Reading a minibinder interface with ribosomal protein uS11

A tyrosine sits on a strand of small ribosomal subunit protein uS11 from a Berkelbacteria bacterium, offering an aromatic ring between a patch of uncharged side chains and a cluster of basic ones. This surface is the target for a 64-residue minibinder with two helices. The structures here are computed, and every effect on binding is a judgment drawn from a predicted interface rather than a measurement.

Target sequence: MAPTSSKKTKKHIKLPKARVYIHTSFNNTIITITDLNGNAYGFASAGTCGYKGTRKATPYAATVTANAIIDKLKNFGTNEIEIYISGVGVGRDTALRAFANSGLTIAAIKDRTPIAFNGPRPKKPRRV

Starting binder: SEQELLDAMQRLFERFARKLKERAAKVGGDDEGIEDTVFELLEEMERLMDIEEEKYFEEERRNQ

A model of the two together, with the target as the first chain:
């Protein structure tokens, strides 16, 4: 039986515990916010923060992206996060550091990085 | 324009959010199923965002 009204008495959603998915590659950093049930609440990427081309693959771009997410979390009233990380890249550690310095409680950090496509040895940068 | 690129990125996120909500409901709240779905959708969204950026930069070069 459907309720007579789907009253969401909490229209101002508070998200006291959130999941933060950090996806980093050599070209970009994308961070998304979900709740525990798979509802997405927001995102930021190096591109949406104004970085383009090779600048997206910098630690500074990753910091700005993480700070944008931290601001969103604070607006949601979030106190605790679980961090899920996928990928490799220079911004991975920088984004984690930004979340660690944010004042949010980090309940868990889980690494779901897939198998690296570049193989086991480091790839030399291309020179012209 | 740069605003058109940002609008495209927002549309890609909205598709991501919609697909995640639909798949999460069908998974029935299993945490591992939700995690797998998020990673699959994020990889797809990154690839699509890279394509939109490439289109934007190619058009910028032609218009100069």
């Amino acid at each position: 039986m459907a309720p007579t009204s789907s009253k969401k008495t909490k229209k101002h959603i508070k998200l006291p515990k959130a999941r933060v998915y950090i996806h980093t590659s050599f070209n970009n950093t994308i961070i998304t916010i979900t709740d525990l049930n798979g509802n997405a609440y927001g995102f930021a990427s190096a591109g949406t923060c104004g970085y383009k081309g090779t600048r997206k693959a910098t630690p500074y771009a990753a910091t700005v992206t993480a700070n944008a997410i931290i601001d969103k979390l604070k607006n949601f009233g979030t106190n605790e996060i679980e961090i899920y990380i996928s990928g490799v890249g220079v911004g991975r550690d920088t984004a984690l550091r930004a979340f660690a310095n944010s004042g949010l409680t980090i309940a868990a950090i889980k690494d779901r990085t897939p198998i690296a496509f570049n193989g086991p040895r480091p790839k030399k940068p291309r020179r012209v | 324009s740069e605003q058109e690129l940002l609008d495209a990125m927002q549309r890609l996120f909205e598709r991501f959010a919609r697909k995640l909500k639909e798949r999460a409901a069908k998974v029935g709240g299993d945490d591992e199923g939700i995690e797998d779905t998020v990673f699959e959708l994020l990889e797809e969204m990154e690839r699509l965002m890279d394509i939109e950026e490439e289109k934007y930069f190619e058009e910028e070069r032609r218009n100069q």

That tyrosine is the target's Tyr21. The binder's second helix runs past it and past the target's His23 and Ile30, with acidic side chains reaching Arg19, Lys56, Lys110 and Arg112. The first helix lies against the target's stretch from Gly38 to Phe43. Substitutions always refer to the binder, and each step is compared with the incumbent, the best design so far.

Introducing D36Q keeps the predicted affinity about the same. The binder's Asp36, on the second helix, forms a salt bridge with the target's Arg112, while neutral glutamine finds no steady partner. The bridge appears dispensable, and the starting design remains the incumbent.

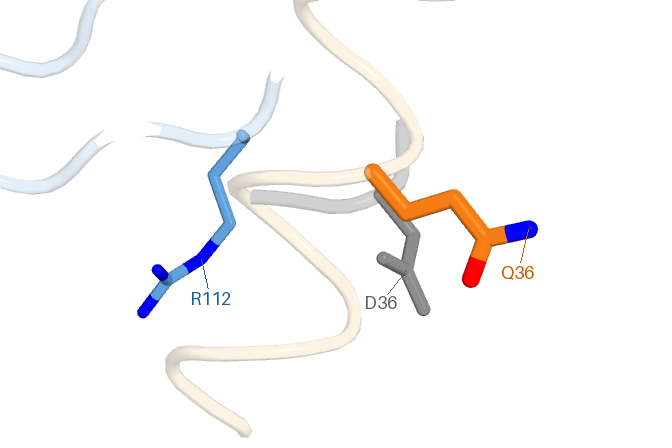
D36Q beside the target's Arg112, with the old side chain gray, the new one orange and target residues blue. Throughout, dashed lines are the polar contacts of just the one model drawn; the discussion ignores those that don't recur across predictions.

With F13M+V38M+E43Q, the binder is predicted to be far looser than the incumbent. The model cannot place it reliably, so there are no new contacts to read. Before the change, the binder's Phe13 covers the target's Ala40, Gly42 and Phe43, Val38 meets Tyr21, and Glu43 grazes His23. Losing a flat ring over small residues could be costly, but any of the three substitutions may be responsible. None is kept.

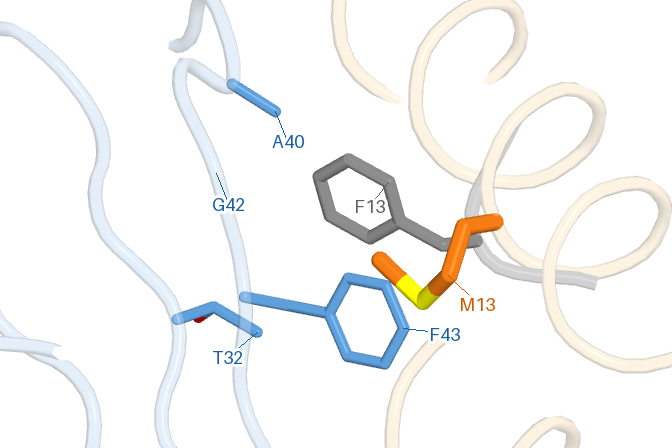
F13M, with the variant overlaid on the earlier pose, near the target's Thr32, Ala40, Gly42 and Phe43.

For L42M, predicted affinity improves. In the middle of the second helix, leucine only brushes the target's Tyr21, His23, Ile30 and Thr32, whereas methionine settles against them all. The binder's Phe39 and Glu43 also gain contact with His23. A longer, unbranched side chain probably reaches this surface more easily. The variant becomes the incumbent.

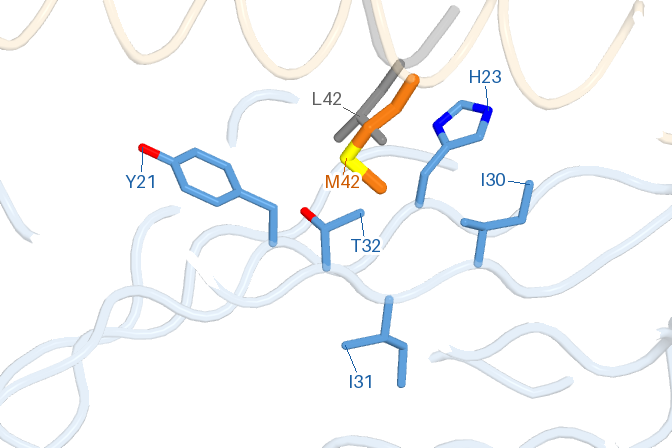
L42M among the target's Tyr21, His23, Ile30, Ile31 and Thr32.

Introducing F16Y+M42V+M49L sharply lowers the predicted affinity. Tyrosine at binder position 16 keeps the target's Thr32 but loses Ala40. The short valine at 42 gives up Tyr21 and Thr32, and leucine at 49 leaves Phe43 and only skims Ile30. The binder's Glu35 also loses its hydrogen bond to the target's Tyr84. Packing thins in several places, so the blame cannot be assigned, and the incumbent stays.

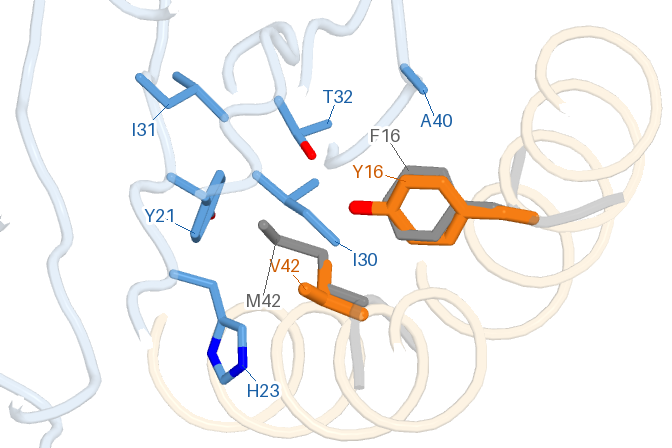
M42V and F16Y with the target's Tyr21, His23, Ile30, Thr32 and Ala40.

M9T+F57E likely binds on par with the incumbent and is not adopted. Binder position 9, on the first helix, trades the target's Thr48 for Phe43. Near the end of the second helix, glutamate makes only a glancing contact with Lys52, where phenylalanine rested against it. Placing an acid near a lysine does not guarantee a salt bridge.

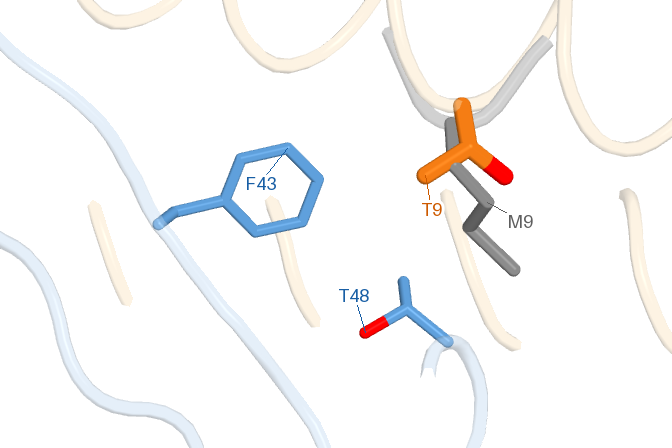
M9T between the target's Phe43 and Thr48.

Predicted affinity is compromised for V38I+M42L+F57L. The binder's Ile38 still meets the target's Tyr21, and Leu57 still meets Lys52, but Leu42 retains only Tyr21 from methionine's broad footprint. The first helix also loses contact with the target's Ala40, Tyr41 and Thr48. A new salt bridge from the binder's Glu2 to Lys52 apparently cannot offset the thinner packing, and the variant is dropped.

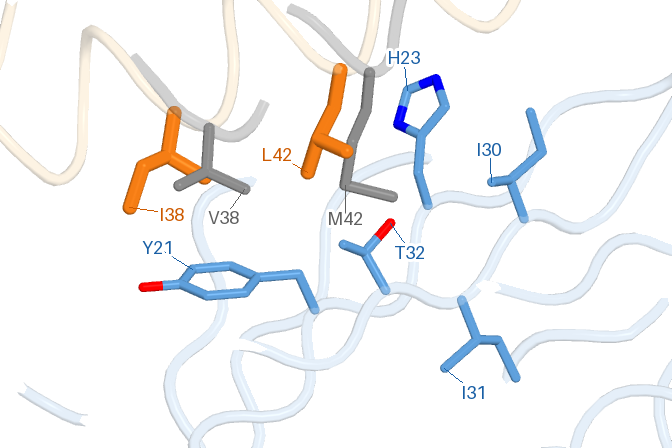
M42L and V38I facing the target's Tyr21, His23, Ile30, Ile31 and Thr32.

Introducing M9Y+M45L raises the predicted affinity. Tyrosine at binder position 9 spans the target's helical Gly47 and Thr48, where methionine reached only Thr48. A glycine leaves backbone exposed, which can suit a flat ring. Position 45 shifts its light contact from the target's Ile30 and Thr32 to Phe43, and the binder's Glu2 and Glu53 gain contacts with Lys52. The ring is a plausible contributor, though it is not tested alone. Both substitutions carry forward.

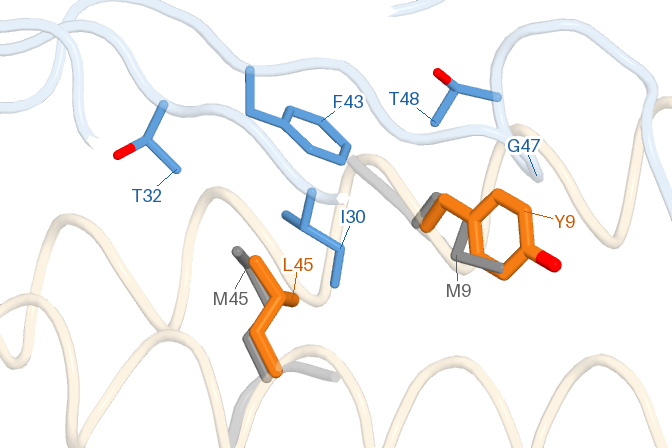
M9Y and M45L with the target's Ile30, Thr32, Phe43, Gly47 and Thr48.

The L6F+T37A+F57L binder is likely tighter than the incumbent and replaces it. The binder's Phe6 extends a faint contact with the target's Gly47 and Thr48 to Gly50. Position 37 has no steady partner before or after, and Leu57 touches Lys52 more lightly than phenylalanine did. Elsewhere, the binder's Leu45 closes onto the target's Phe43, while Glu46 loses a hydrogen bond to His23. These small shifts do not clearly explain the gain.

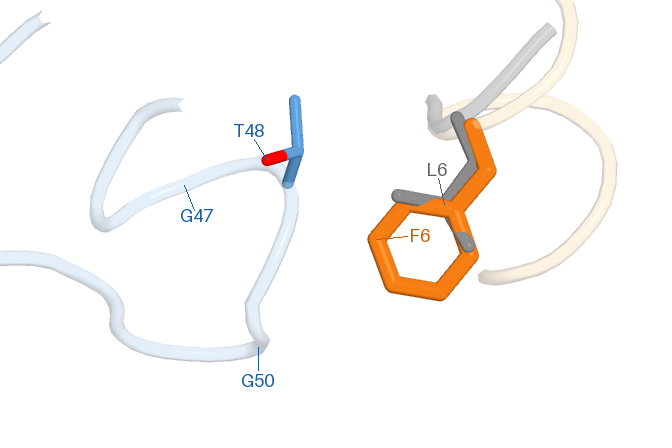
L6F near the target's Gly47, Thr48 and Gly50.

For F16I+E53Q, predicted affinity falls. The binder's Phe16 lies against the target's Thr32 and Ala40, and the shorter isoleucine holds neither. Gln53 gives up glutamate's salt bridge to the target's Lys56, but hydrogen bonds to that residue and to the backbone of Tyr51 and Gly53. Either the missing ring or the missing charge could account for the decline. The incumbent stands.

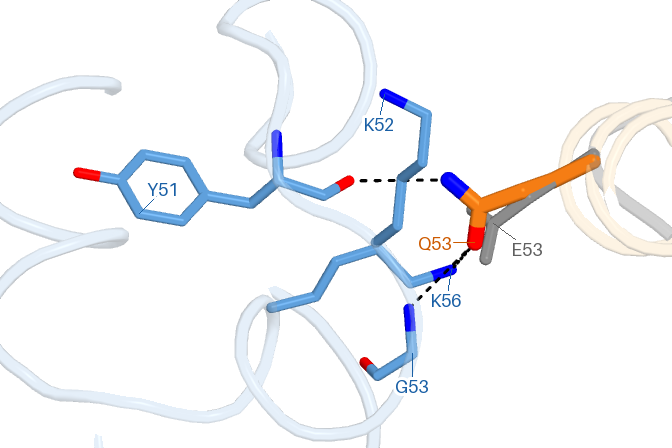
E53Q among the target's Tyr51, Lys52, Gly53 and Lys56.

Introducing L20N+E46A greatly lowers the predicted affinity, and the pair is discarded. The binder's Leu20, on the first helix, rests on the target's loop at Gly38; asparagine replaces this nonpolar contact with a hydrogen bond to the backbone. Ala46 loses glutamate's hydrogen bond to the target's Ser25 and just grazes Ile30. A new hydrogen bond need not repay lost packing, since both partners must first shed water.

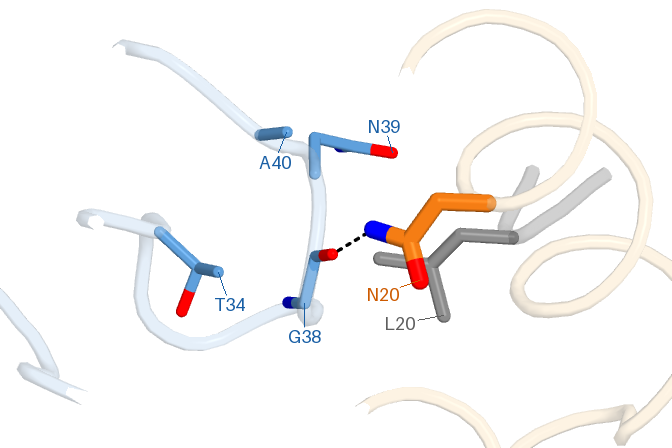
L20N beside the target's Thr34, Gly38, Asn39 and Ala40.

E35K+E46S is expected to match the incumbent and is set aside. The binder's Lys35 loses the salt bridge to the target's Arg112 and brings positive charge near it and Arg19. Yet it still lies along Tyr21 and Tyr84 and hydrogen bonds to Tyr84, while the binder's Glu32 takes up a bridge to Arg112. Serine at 46 exchanges the Ser25 bond for contact with the target's Ile30. That bond thus looks expendable, which casts suspicion on L20N in the previous step.

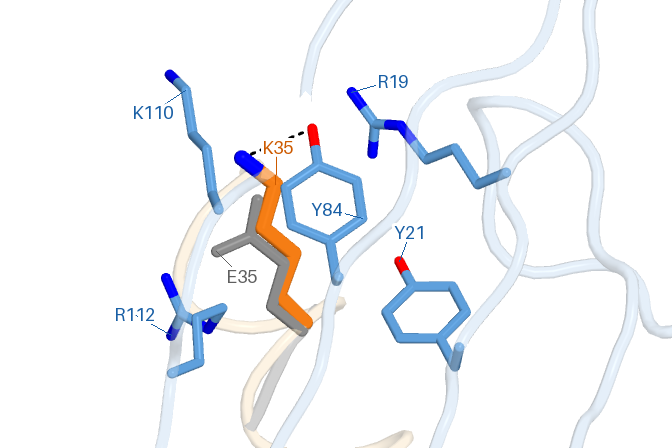
E35K with the target's Arg19, Tyr21, Tyr84, Lys110 and Arg112.

Predicted affinity is essentially unaltered for D36Q+F39W+M42L. The binder's Gln36 again lacks the bridge to the target's Arg112, and Leu42 makes only light contacts. Trp39 keeps phenylalanine's partners, the target's Tyr21, His23, Tyr84, Ile85, Ser86 and Arg112, and adds Ile22. The larger ring may compensate for the leucine, though this combination cannot establish that. The incumbent is retained.

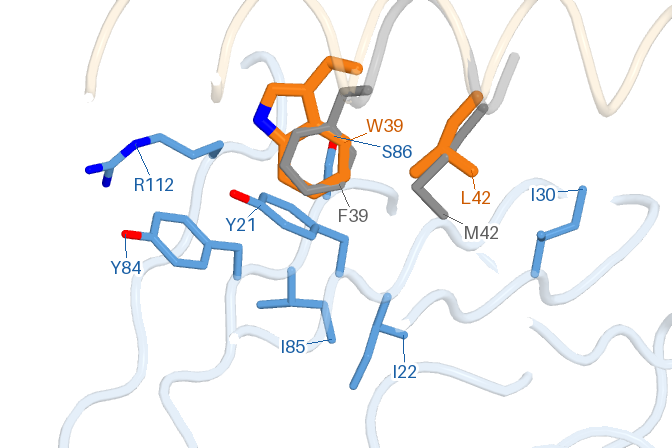
F39W and M42L with the target's Tyr21, Ile22, Ile30, Tyr84, Ile85, Ser86 and Arg112.

Introducing M42L+L45F+L57F lowers the predicted affinity. The binder's Leu42 holds the target's His23 and Thr32 but lets go of Tyr21, Ile30 and Ile31. Phe45 keeps the target's Phe43 and loses Ile30, while the binder's Met49 moves the opposite way. Phe57 sits more closely against Lys52, but the bridge from the binder's Glu2 to that lysine disappears. Poorer central packing is a reasonable explanation, and the variant is rejected.

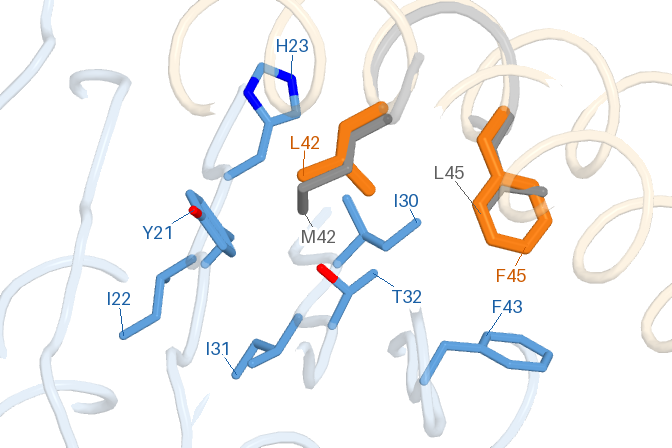
M42L and L45F with the target's Tyr21, His23, Ile30, Ile31, Thr32 and Phe43.

The L20W+K21I binder is likely much looser than the incumbent, which stays. Despite its size, tryptophan only skims the target's Gly38 and Ala40, losing leucine's close fit. Isoleucine at binder position 21 loses lysine's slight contact with Gly38 and Asn39, and the binder's Met42 separates from the target's His23. Together with the asparagine result, this suggests that position 20 needs a nonpolar side chain of moderate size, although neither change is isolated.

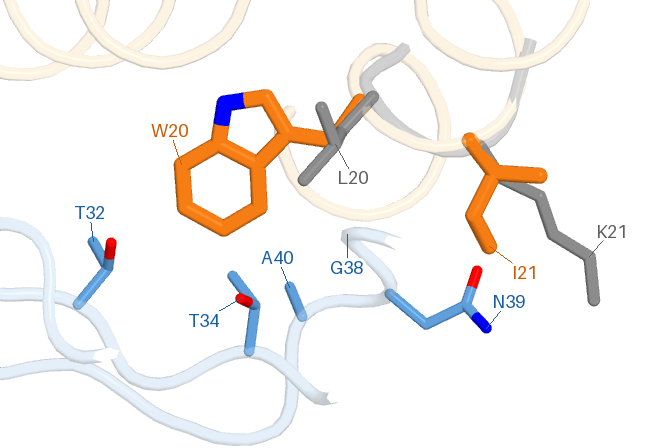
L20W and K21I near the target's Thr32, Thr34, Gly38, Asn39 and Ala40.

For D31E, predicted affinity is about unchanged. Both acids form a salt bridge from the start of the binder's second helix to the target's Arg19, whose flexible side chain can presumably accommodate either length. Aspartate stays in the incumbent.

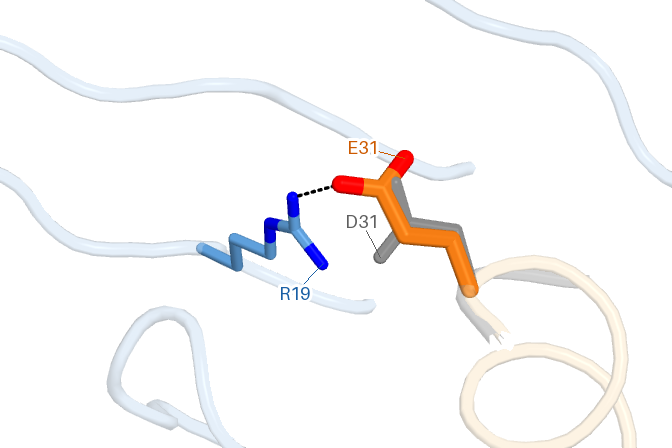
D31E opposite the target's Arg19.

Introducing S1G+E22R+D31E raises the predicted affinity, and all three carry forward. Binder positions 1 and 22 have no steady target contact before or after, Glu31 preserves the bridge to Arg19, and the binder's Glu35 loses some packing against Arg112. Since D31E alone makes no clear difference, the gain seems to involve one or both of its companions, but the contacts do not show how.

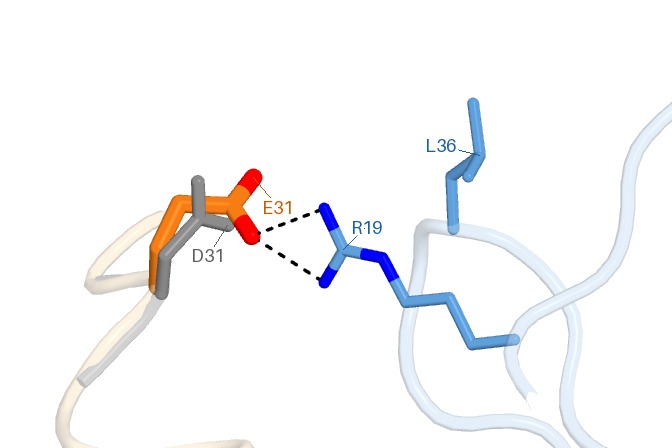
D31E with the target's Arg19 and Leu36.

With E2L+F13Y+E32L, binding is likely far looser than in the incumbent. The binder's Leu2 cannot keep the salt bridge to the target's Lys52, and Leu32 loses a faint contact with Arg112. Tyr13 hydrogen bonds to the backbone of the target's Gly42 and still meets Phe43, but leaves Ala40. Accommodating the hydroxyl may displace the ring, though the lost acids could also matter. The variant is not kept.

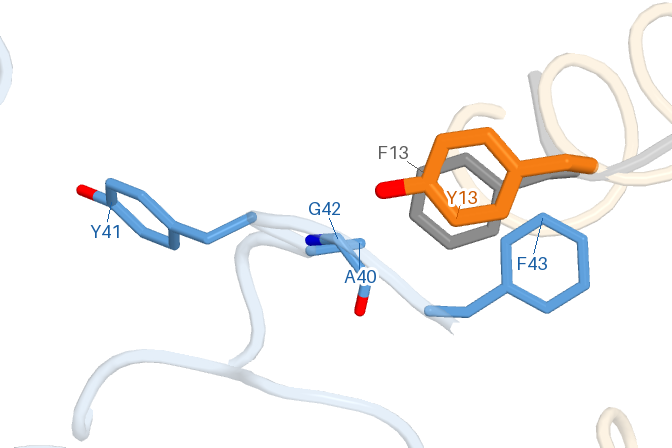
F13Y over the target's Ala40, Tyr41, Gly42 and Phe43.

Predicted affinity is about the same for E31K. Lysine loses the salt bridge to the target's Arg19 and sits near the like charges of Arg19 and Lys110, but it lies against Arg19 and hydrogen bonds to Tyr84. Those contacts may balance the repulsion. The incumbent keeps its glutamate.

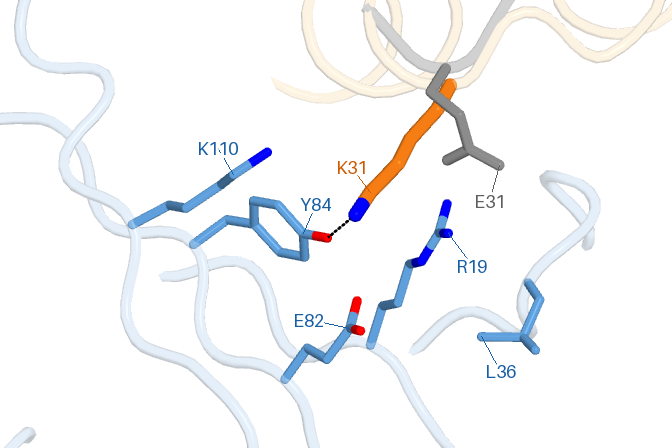
E31K among the target's Arg19, Leu36, Glu82, Tyr84 and Lys110.

The best design overall carries S1G+L6F+M9Y+E22R+D31E+T37A+L42M+M45L+F57L. Its interface is modelled with confidence, and it is predicted to bind far better than the starting design.

Final binder: GEQELFDAYQRLFERFARKLKRRAAKVGGDEEGIEDAVFELMEELERLMDIEEEKYLEEERRNQ

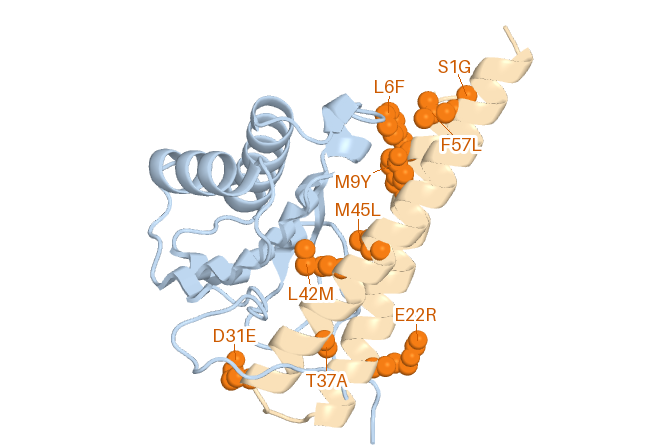
The whole final complex, with the target pale blue, the binder pale orange and side chains that differ from the start as orange spheres.

The predictions favor close, largely nonpolar packing across this target's strands. The clearest preference is for methionine at binder position 42, reaching the target's Tyr21, His23, Ile30, Ile31 and Thr32. Beside it, position 39 suits an aromatic ring, with tryptophan tolerated in one combination. The binder's Val38 adds contact with Tyr21, and Leu45 and Met49 cover the target's Phe43.

On the first helix, the predictions favor phenylalanine at 13 and 16 over the target's Ala40 region, leucine at 20 against Gly38, and tentatively tyrosine at 9 over Gly47 and Thr48. These preferences come from combined substitutions and are less certain.

Around the rim, acids at binder positions 2 and 53 are worth keeping for the target's Lys52 and Lys56. Charge at 31, 35 and 36, facing Arg19, Lys110 and Arg112, appears negotiable, as does the hydrogen bond from position 46. The predictions argue mainly against shortening the side chain at 42, removing or hydroxylating the rings at 13 and 16, and making position 20 polar or bulky.